Substitutions in a nanobody against UPF0102 protein BGO89_00735

Our target is UPF0102 protein BGO89_00735, from the Bacteroidota/Chlorobiota group: MSTDLGQRAEQRACDHLVRNGYEILDRNFRFARVGELDIVARHGDTIVFVEVRYRTYQSYGSPEASITRRKVERLRRTAGMWLSMRNVVDVPCRFDVIAVEMMTGNSGLRHLVDAFT

Our starting binder is this nanobody, numbered sequentially along its chain: QVQLQESGGGLVQAGGSLRLSCAASGRTSSVLVYGWFRQAPGKEREFVATVAVRNGRPVYADFVKGRFTLSRDNAKNMVYLQMNSLKPEDTAVYYCGAFVPLSVTDYNKLEDYWGQGTQVTVSS

Predicted starting complex, target first:
Amino acid sequence: MSTDLGQRAEQRACDHLVRNGYEILDRNFRFARVGELDIVARHGDTIVFVEVRYRTYQSYGSPEASITRRKVERLRRTAGMWLSMRNVVDVPCRFDVIAVEMMTGNSGLRHLVDAFT
Amino acid sequence: QVQLQESGGGLVQAGGSLRLSCAASGRTSSVLVYGWFRQAPGKEREFVATVAVRNGRPVYADFVKGRFTLSRDNAKNMVYLQMNSLKPEDTAVYYCGAFVPLSVTDYNKLEDYWGQGTQVTVSS
Repeated sequence: MSTDLGQRAEQRACDHLVRNGYEILDRNFRFARVGELDIVARHGDTIVFVEVRYRTYQSYGSPEASITRRKVERLRRTAGMWLSMRNVVDVPCRFDVIAVEMMTGNSGLRHLVDAFT
Repeated sequence: QVQLQESGGGLVQAGGSLRLSCAASGRTSSVLVYGWFRQAPGKEREFVATVAVRNGRPVYADFVKGRFTLSRDNAKNMVYLQMNSLKPEDTAVYYCGAFVPLSVTDYNKLEDYWGQGTQVTVSS
């Protein structure tokens, strides 16, 4: 899998978020032996952890289909670490998924708000 | 550079308690987060608990919340893990970690420092 495609999908996700009033707080956060976060954003008073997924063809249905329970647990703990390191307390948080269809042009983006807990 | 030394491990019966200690020295003023991690034989090191130096509210892994309490003594540069209601599956080497930002303007990447570990063995 090309990391170039992943980087382009992430940039499209960031552009989408900014256009919709999100503030990008962090990208590609990595905490050794714990996990990684693709995008951390703020929307209103809520901190939003965004997982970016991409596909090379157009599809309908389950934008979170490739996110396993183990991945969800890793995202939750990595989000907790991010919050702790930034001294963020008592703030609403949520997890979103952005699915990007790379071969269908710029309109192939789905934003699933509050995709899991 | 930060140096960490764990202590307080040992053998305990299921249902018992232990208190782990971690002494931090060196450039401790640069540390953003302290944490406890553990590694059982044949498994990867896993997150247990962390605390940011500035906010003082710990974050716990789902499996230990409610049984373990992380605390700090800032004056002594000590980090503690109070472990109650211990189970045989808590058996592992427990490591203290300190995490220092590589850049004062960008906390995207952290340099990690580790102690040597302390063994906790919980018998049934």

Every structure and outcome here comes from computing and comparing predicted interfaces, and none is measured.

We begin with Asn55Asp and Tyr107Met in the binder. Asn55, in CDR2, hydrogen-bonds to target Asn87, while Tyr107, in CDR3, bonds through its backbone to target Arg86. Set against the starting design, this candidate's predicted binding is about the same, so we keep the original. Its placement on the target is uncertain, and we cannot tell which bonds survive.

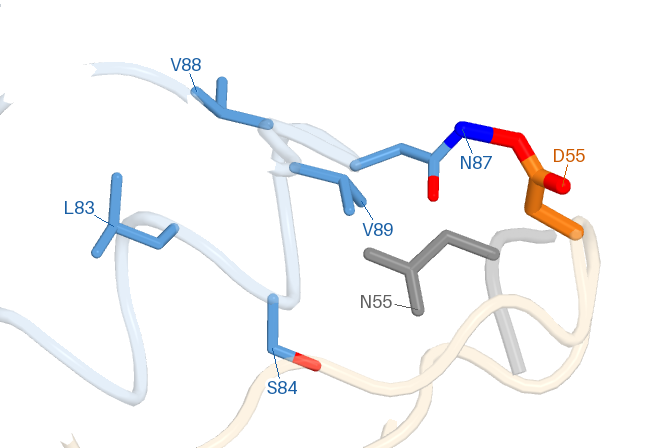
Asn55Asp is shown near target Ser84 and Asn87, with the old side chain gray, the new one orange and target residues blue. These views use one predicted model apiece and draw its polar contacts as dashes; the text counts only contacts that most of the models share.

Next come Ala52Leu and Phe99Asp. Ala52, in CDR2, grazes target Ser84 and Met85, and Phe99, in CDR3, rests against target Phe31. Predicted affinity is lower. The model cannot place this candidate reliably, but crowding at 52 or a charge beside an aromatic ring could be responsible.

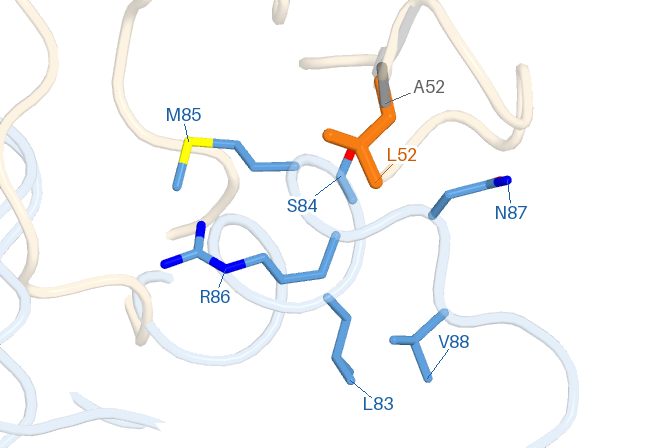
Ala52Leu is overlaid on the earlier pose, near target Ser84 and Met85.

Now take Asn55Leu, Val59Ile and Phe99Tyr, where the original residues meet target Asn87, Gly80 and Phe31, respectively. The calculation suggests poorer binding. We have no dependable geometry, though leucine cannot make asparagine's side-chain hydrogen bond, which may contribute.

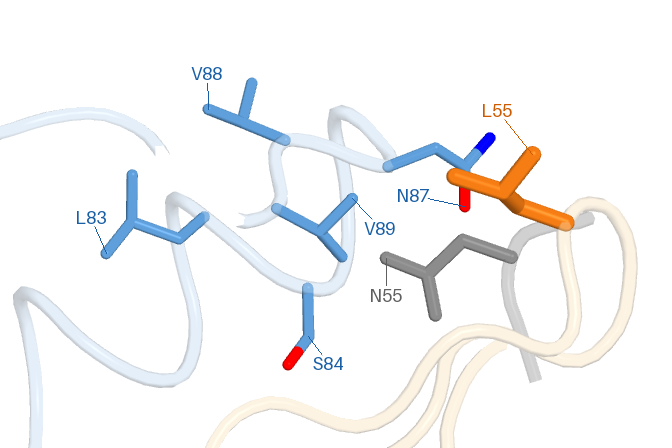
Asn55Leu appears with target Ser84, Asn87 and Val88.

Asn108Phe and Leu110Ile both fall in CDR3. Asn108 hydrogen-bonds to the backbone of target Arg27, and Leu110 lies against target Phe31 and Met85. Put simply, the pair is predicted to make this binder stick less tightly. The new contacts are uncertain, but losing the amide that reaches the target's backbone is a plausible cost.

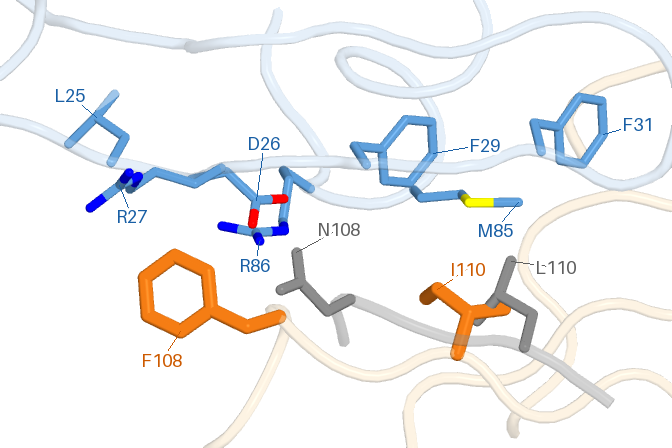
Asn108Phe and Leu110Ile appear with target Arg27, Phe31 and Met85.

Consider Arg57Ile, Leu110Phe and Asp112Ser. Arg57, in CDR2, touches target Val89, Leu110 meets target Phe31 and Met85, and Asp112 brushes target Ala32. Against the starting design, computed binding is superior, and this becomes the best design so far. Phe110 keeps the same partners, Ile57 only skims target Ser84, and Ser112 has no lasting contact. Binder Phe37 also loses target Val34. An aromatic ring may fill the greasy patch by position 110 better, although the three effects cannot be separated.

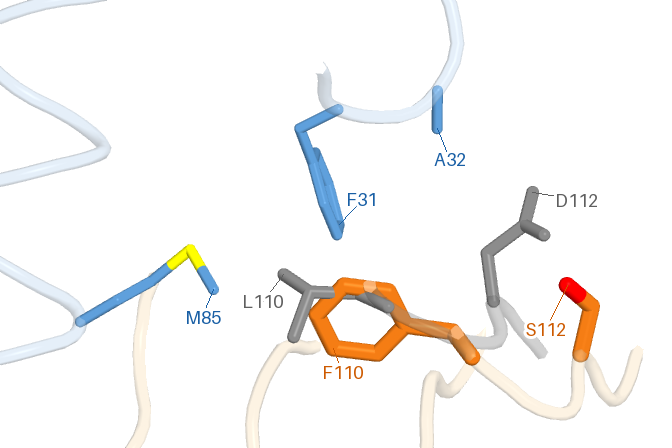
Leu110Phe and Asp112Ser appear with target Phe31, Ala32 and Met85.

On that new background come Leu32Tyr, Val100Thr and Tyr107Trp. Leu32, in CDR1, just reaches target Met85, Val100 has no steady partner, and Tyr107 leans on target Arg86. Modelled affinity is lower than that of the best design so far. Without a reliable placement, the contacts cannot explain why.

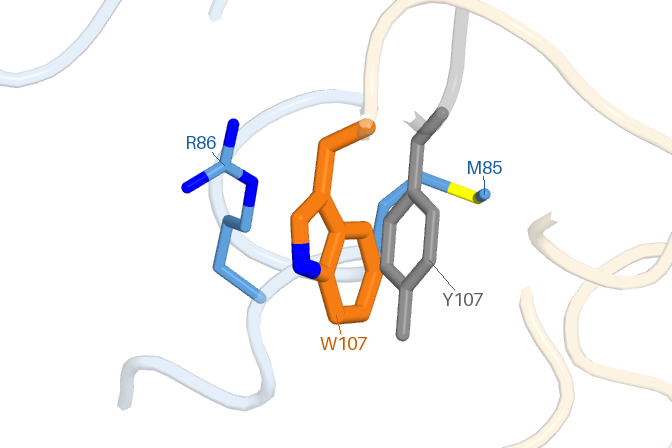
Tyr107Trp is drawn beside target Met85 and Arg86.

The next candidate carries Thr50Asp, Val59Pro and Tyr107Met. In CDR2, Thr50 sits against target Met81, and Val59 lightly meets the same target helix at Arg77, Gly80 and Met81. Tyr107 touches target Arg86. The prediction suggests far poorer binding. The geometry is unresolved, but burying a charge against methionine could be costly, and proline may distort the binder's backbone.

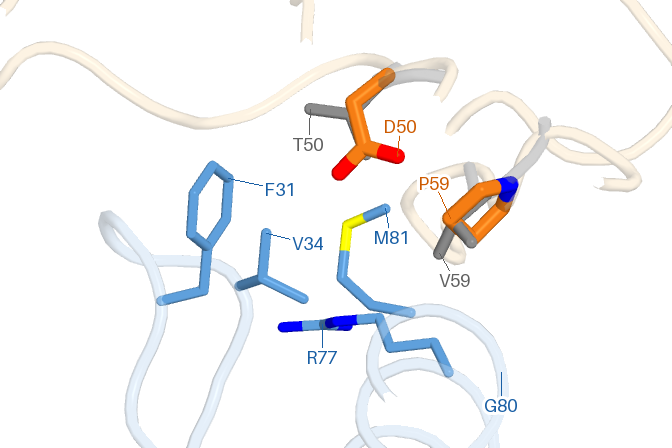
Val59Pro and Thr50Asp are overlaid on the earlier pose, near target Arg77, Gly80 and Met81.

Now we have Ile57Arg, Pro58Thr and Tyr107Leu. Ile57 skims target Ser84, Pro58 has no regular partner, and Tyr107 contacts target Arg86. In short, the binder is expected to stick about as before, so none is carried forward. Arg57 lies along target Leu83 and Ser84 and hydrogen-bonds to the backbone of target Val88. Thr58 stays free, Leu107 keeps target Arg86, and binder Phe37 gains target Arg33. Added contacts need not mean better predicted binding.

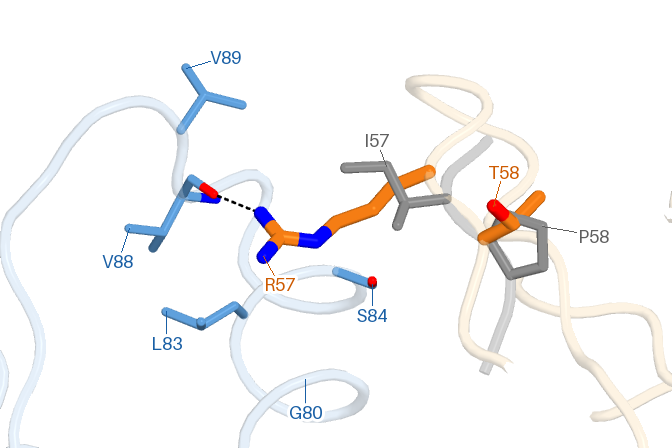
Ile57Arg and Pro58Thr appear with target Leu83, Ser84 and Val88.

We turn to Leu32Val, Phe99Leu and Asn108Asp. Leu32 grazes target Met85, and Phe99 meets target Phe31. Asn108 now touches target Phe29 and hydrogen-bonds to the backbone of target Asn28 and Arg30. Set against the best design so far, predicted binding is far inferior. No trustworthy arrangement emerges, but aspartate's side chain cannot donate hydrogen bonds as asparagine's does, and leucine gives up an aromatic pairing, so either might matter.

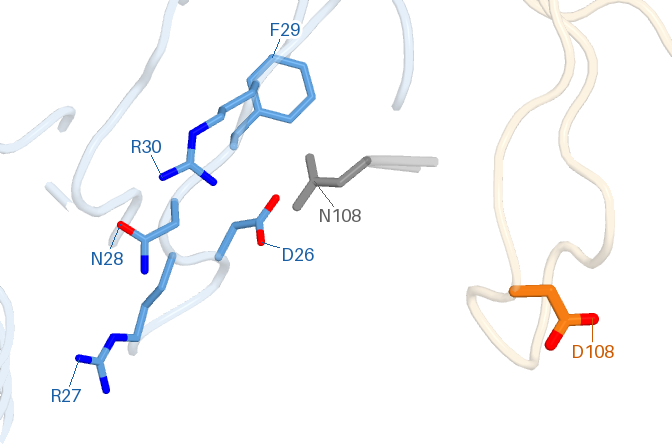
Asn108Asp is overlaid on the earlier pose, near target Asn28, Phe29 and Arg30.

Phe99Val and Phe110Leu change rings that both contact target Phe31, with Phe110 also reaching target Met85. Computed affinity is much lower. The candidate's position is uncertain, but smaller side chains probably leave this hydrophobic patch poorly covered.

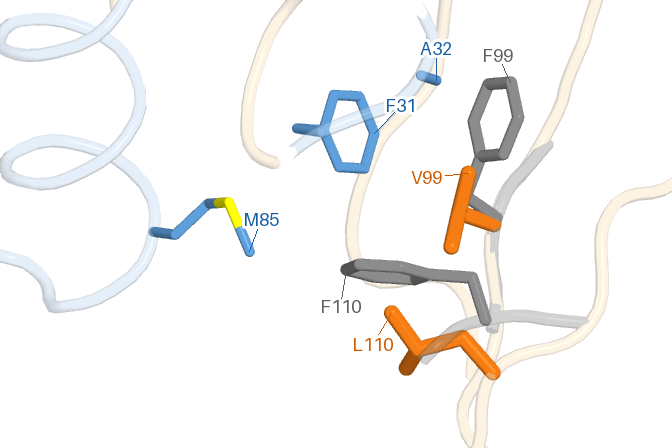
Phe110Leu and Phe99Val are overlaid on the earlier pose, near target Phe31 and Met85.

Then come Phe99His and Tyr107Phe, at residues touching target Phe31 and Arg86, respectively. Modelling suggests poorer binding. We cannot trust the new geometry, though histidine, being smaller and more polar, may be a worse partner for the target's ring.

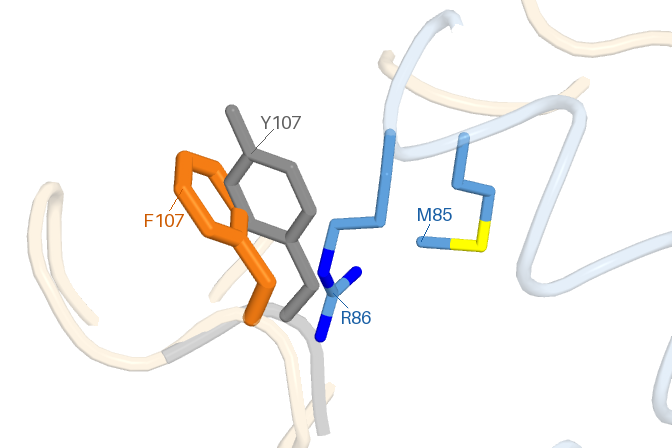
Tyr107Phe is drawn beside target Met85 and Arg86.

Another candidate pairs Asn55Arg with Tyr107Met. Asn55 currently nestles against target Ser84 and hydrogen-bonds to its backbone, while Tyr107 meets target Arg86. Put simply, the binder is predicted to hold less tightly. Its placement is unclear, but arginine may be too long for the close approach that asparagine makes.

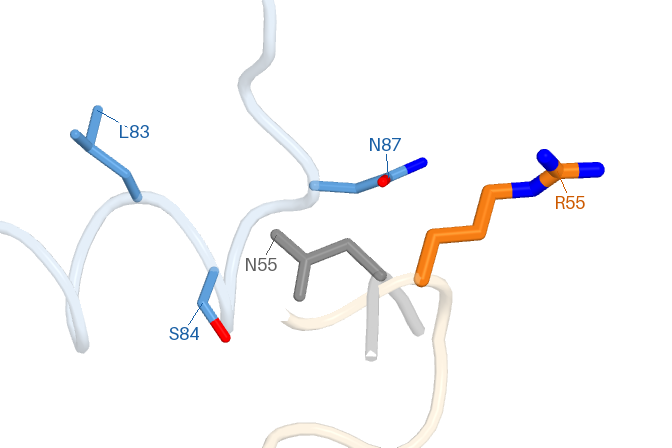
Asn55Arg is overlaid on the earlier pose, near target Leu83, Ser84 and Asn87.

Ala52Gly and Pro58Thr both lie in CDR2. Ala52 now presses against target Ser84 and Met85, and Pro58 has no steady partner. Against the best design so far, predicted binding is far superior, and both substitutions are kept. Gly52 only brushes target Ser84, and Thr58 makes no lasting contact. Elsewhere, binder Leu32 gains target Asn87, binder Val33 gains target Ser84, and binder Asn55 bonds to the backbone of target Val88. Binder Phe47 leaves target Arg77, and binder Asp62 escapes the like charge of target Glu73. Removing a methyl group, freeing the backbone from proline, or both, may let the loops settle better around the helix end.

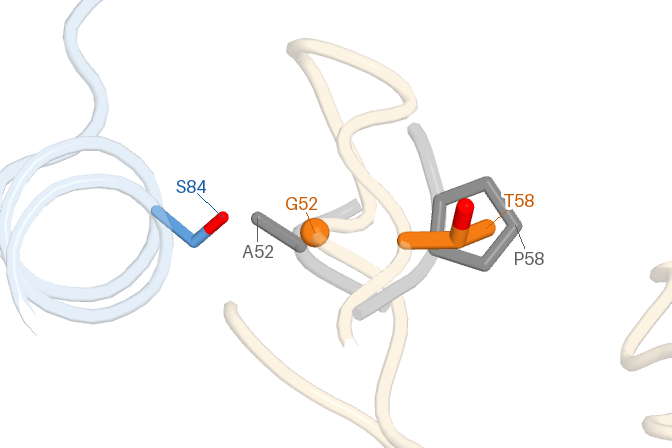
Ala52Gly and Pro58Thr appear with target Ser84, the old binder overlaid on the new pose.

From there we take Leu32His and Tyr107Trp. Leu32 touches target Met85 and Asn87, and Tyr107 now lies against target Asp26 and Phe29. Predicted affinity is higher, making this the best design so far. His32 keeps both partners and adds hydrogen bonds to target Asn87 and the backbone of target Met85. Trp107 spans target Asp26, Phe29 and Arg86, and binder Phe47 gains target Met81. Polar bonding and a broader ring could both help. Tryptophan also appeared in an earlier losing candidate, so any benefit may depend on its company.

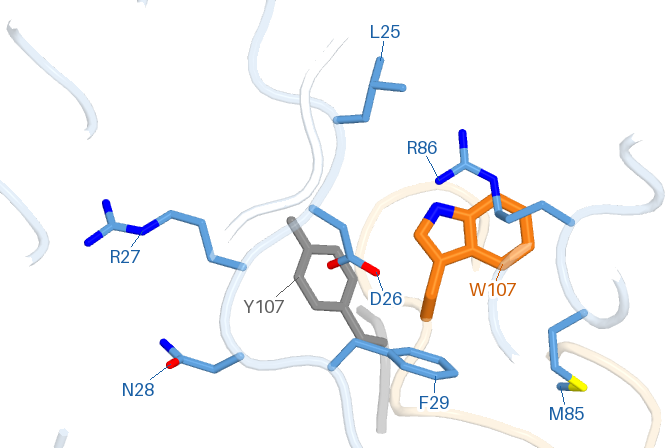
Tyr107Trp appears with target Asp26, Phe29 and Arg86.

Next are Thr50Val and Ile57Lys. Thr50 contacts target Met81, and Ile57 now rests on target Gly80 and Leu83. The calculation suggests far poorer binding. Val50 keeps its partner, but Lys57 loses target Leu83, and binder Asn55 loses its hydrogen bond to that residue's backbone. A loosened hold on the helix may explain this, though threonine's missing hydroxyl could also count.

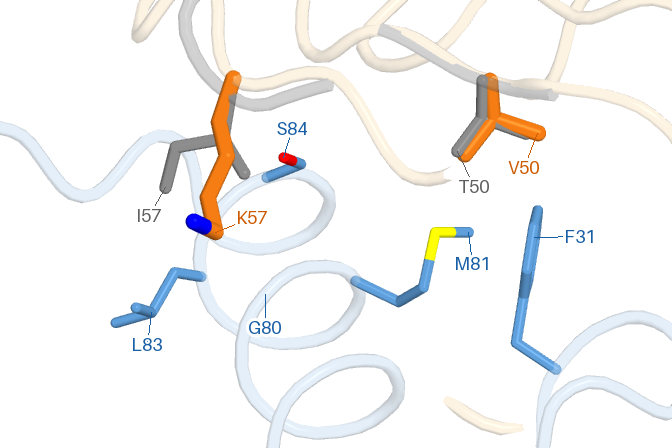
Ile57Lys and Thr50Val appear with target Gly80, Met81 and Leu83.

Now consider Ile57Gln, Val59Tyr and Trp107Val. Ile57 meets target Gly80 and Leu83, Val59 meets target Arg77, Gly80 and Met81, and Trp107 covers target Asp26, Phe29 and Arg86. In short, this binder is expected to stick less tightly. Gln57 has no steady contact, Tyr59 loses target Arg77, and Val107 trades target Asp26 for Met85. Binder Asn55 loses its bond to target Leu83 and its packing against target Ser84. Gains elsewhere, including a hydrogen bond from binder Asn108 to target Asp26, apparently do not compensate.

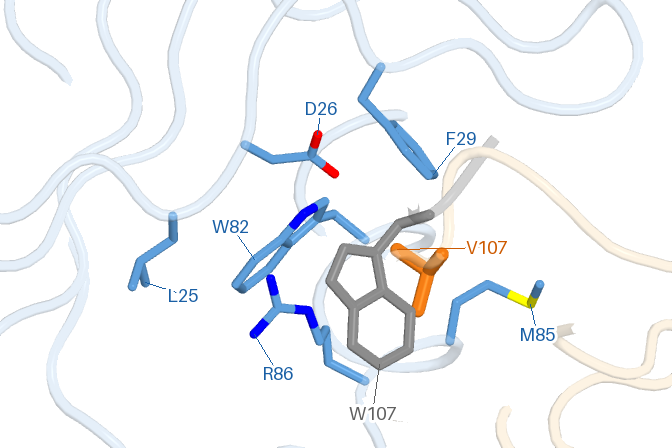
Trp107Val appears with target Asp26, Phe29, Met85 and Arg86.

The best design overall carries Leu32His, Ala52Gly, Arg57Ile, Pro58Thr, Tyr107Trp, Leu110Phe and Asp112Ser. Its interface is confidently modelled, and it is predicted to bind far better than the start.

Here is its sequence: QVQLQESGGGLVQAGGSLRLSCAASGRTSSVHVYGWFRQAPGKEREFVATVGVRNGITVYADFVKGRFTLSRDNAKNMVYLQMNSLKPEDTAVYYCGAFVPLSVTDWNKFESYWGQGTQVTVSS

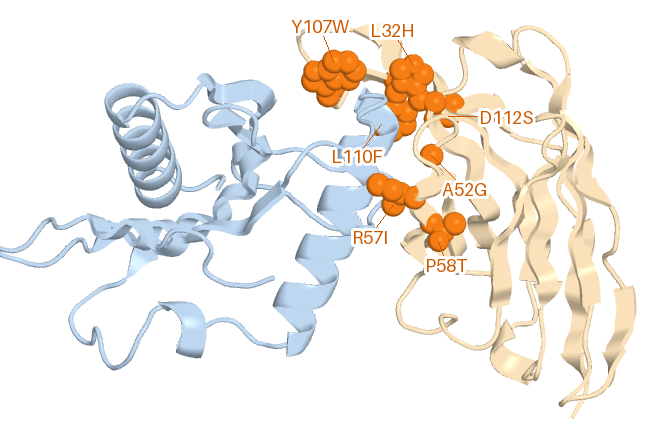
The whole final complex shows the target in pale blue and the binder in pale orange, with side chains that differ from the start as orange spheres.

So what does this target want? The predictions favor aromatic rings in CDR3: Phe99 and Phe110 against the hydrophobic patch formed by target Phe31 and Met85, and Trp107 across target Asp26, Phe29 and Arg86. They favor hydrogen-bond donors where the target exposes its backbone, with binder His32 and Asn55 around the helix end and binder Asn108 along the loop at target Asn28 and Arg30. Facing the helix, they favor a tiny Gly52, introduced together with Thr58, a small uncharged Thr50, and nonpolar Ile57 and Val59, although arginine at 57 was tolerated in an earlier setting.

The predictions discourage replacing binder Phe99, since every candidate that did so fared worse. They also lean against replacing Thr50 or Asn108, and against leucine at 52, leucine or arginine at 55, and lysine or glutamine at 57. Because the substitutions always came in groups, each of these preferences remains an inference.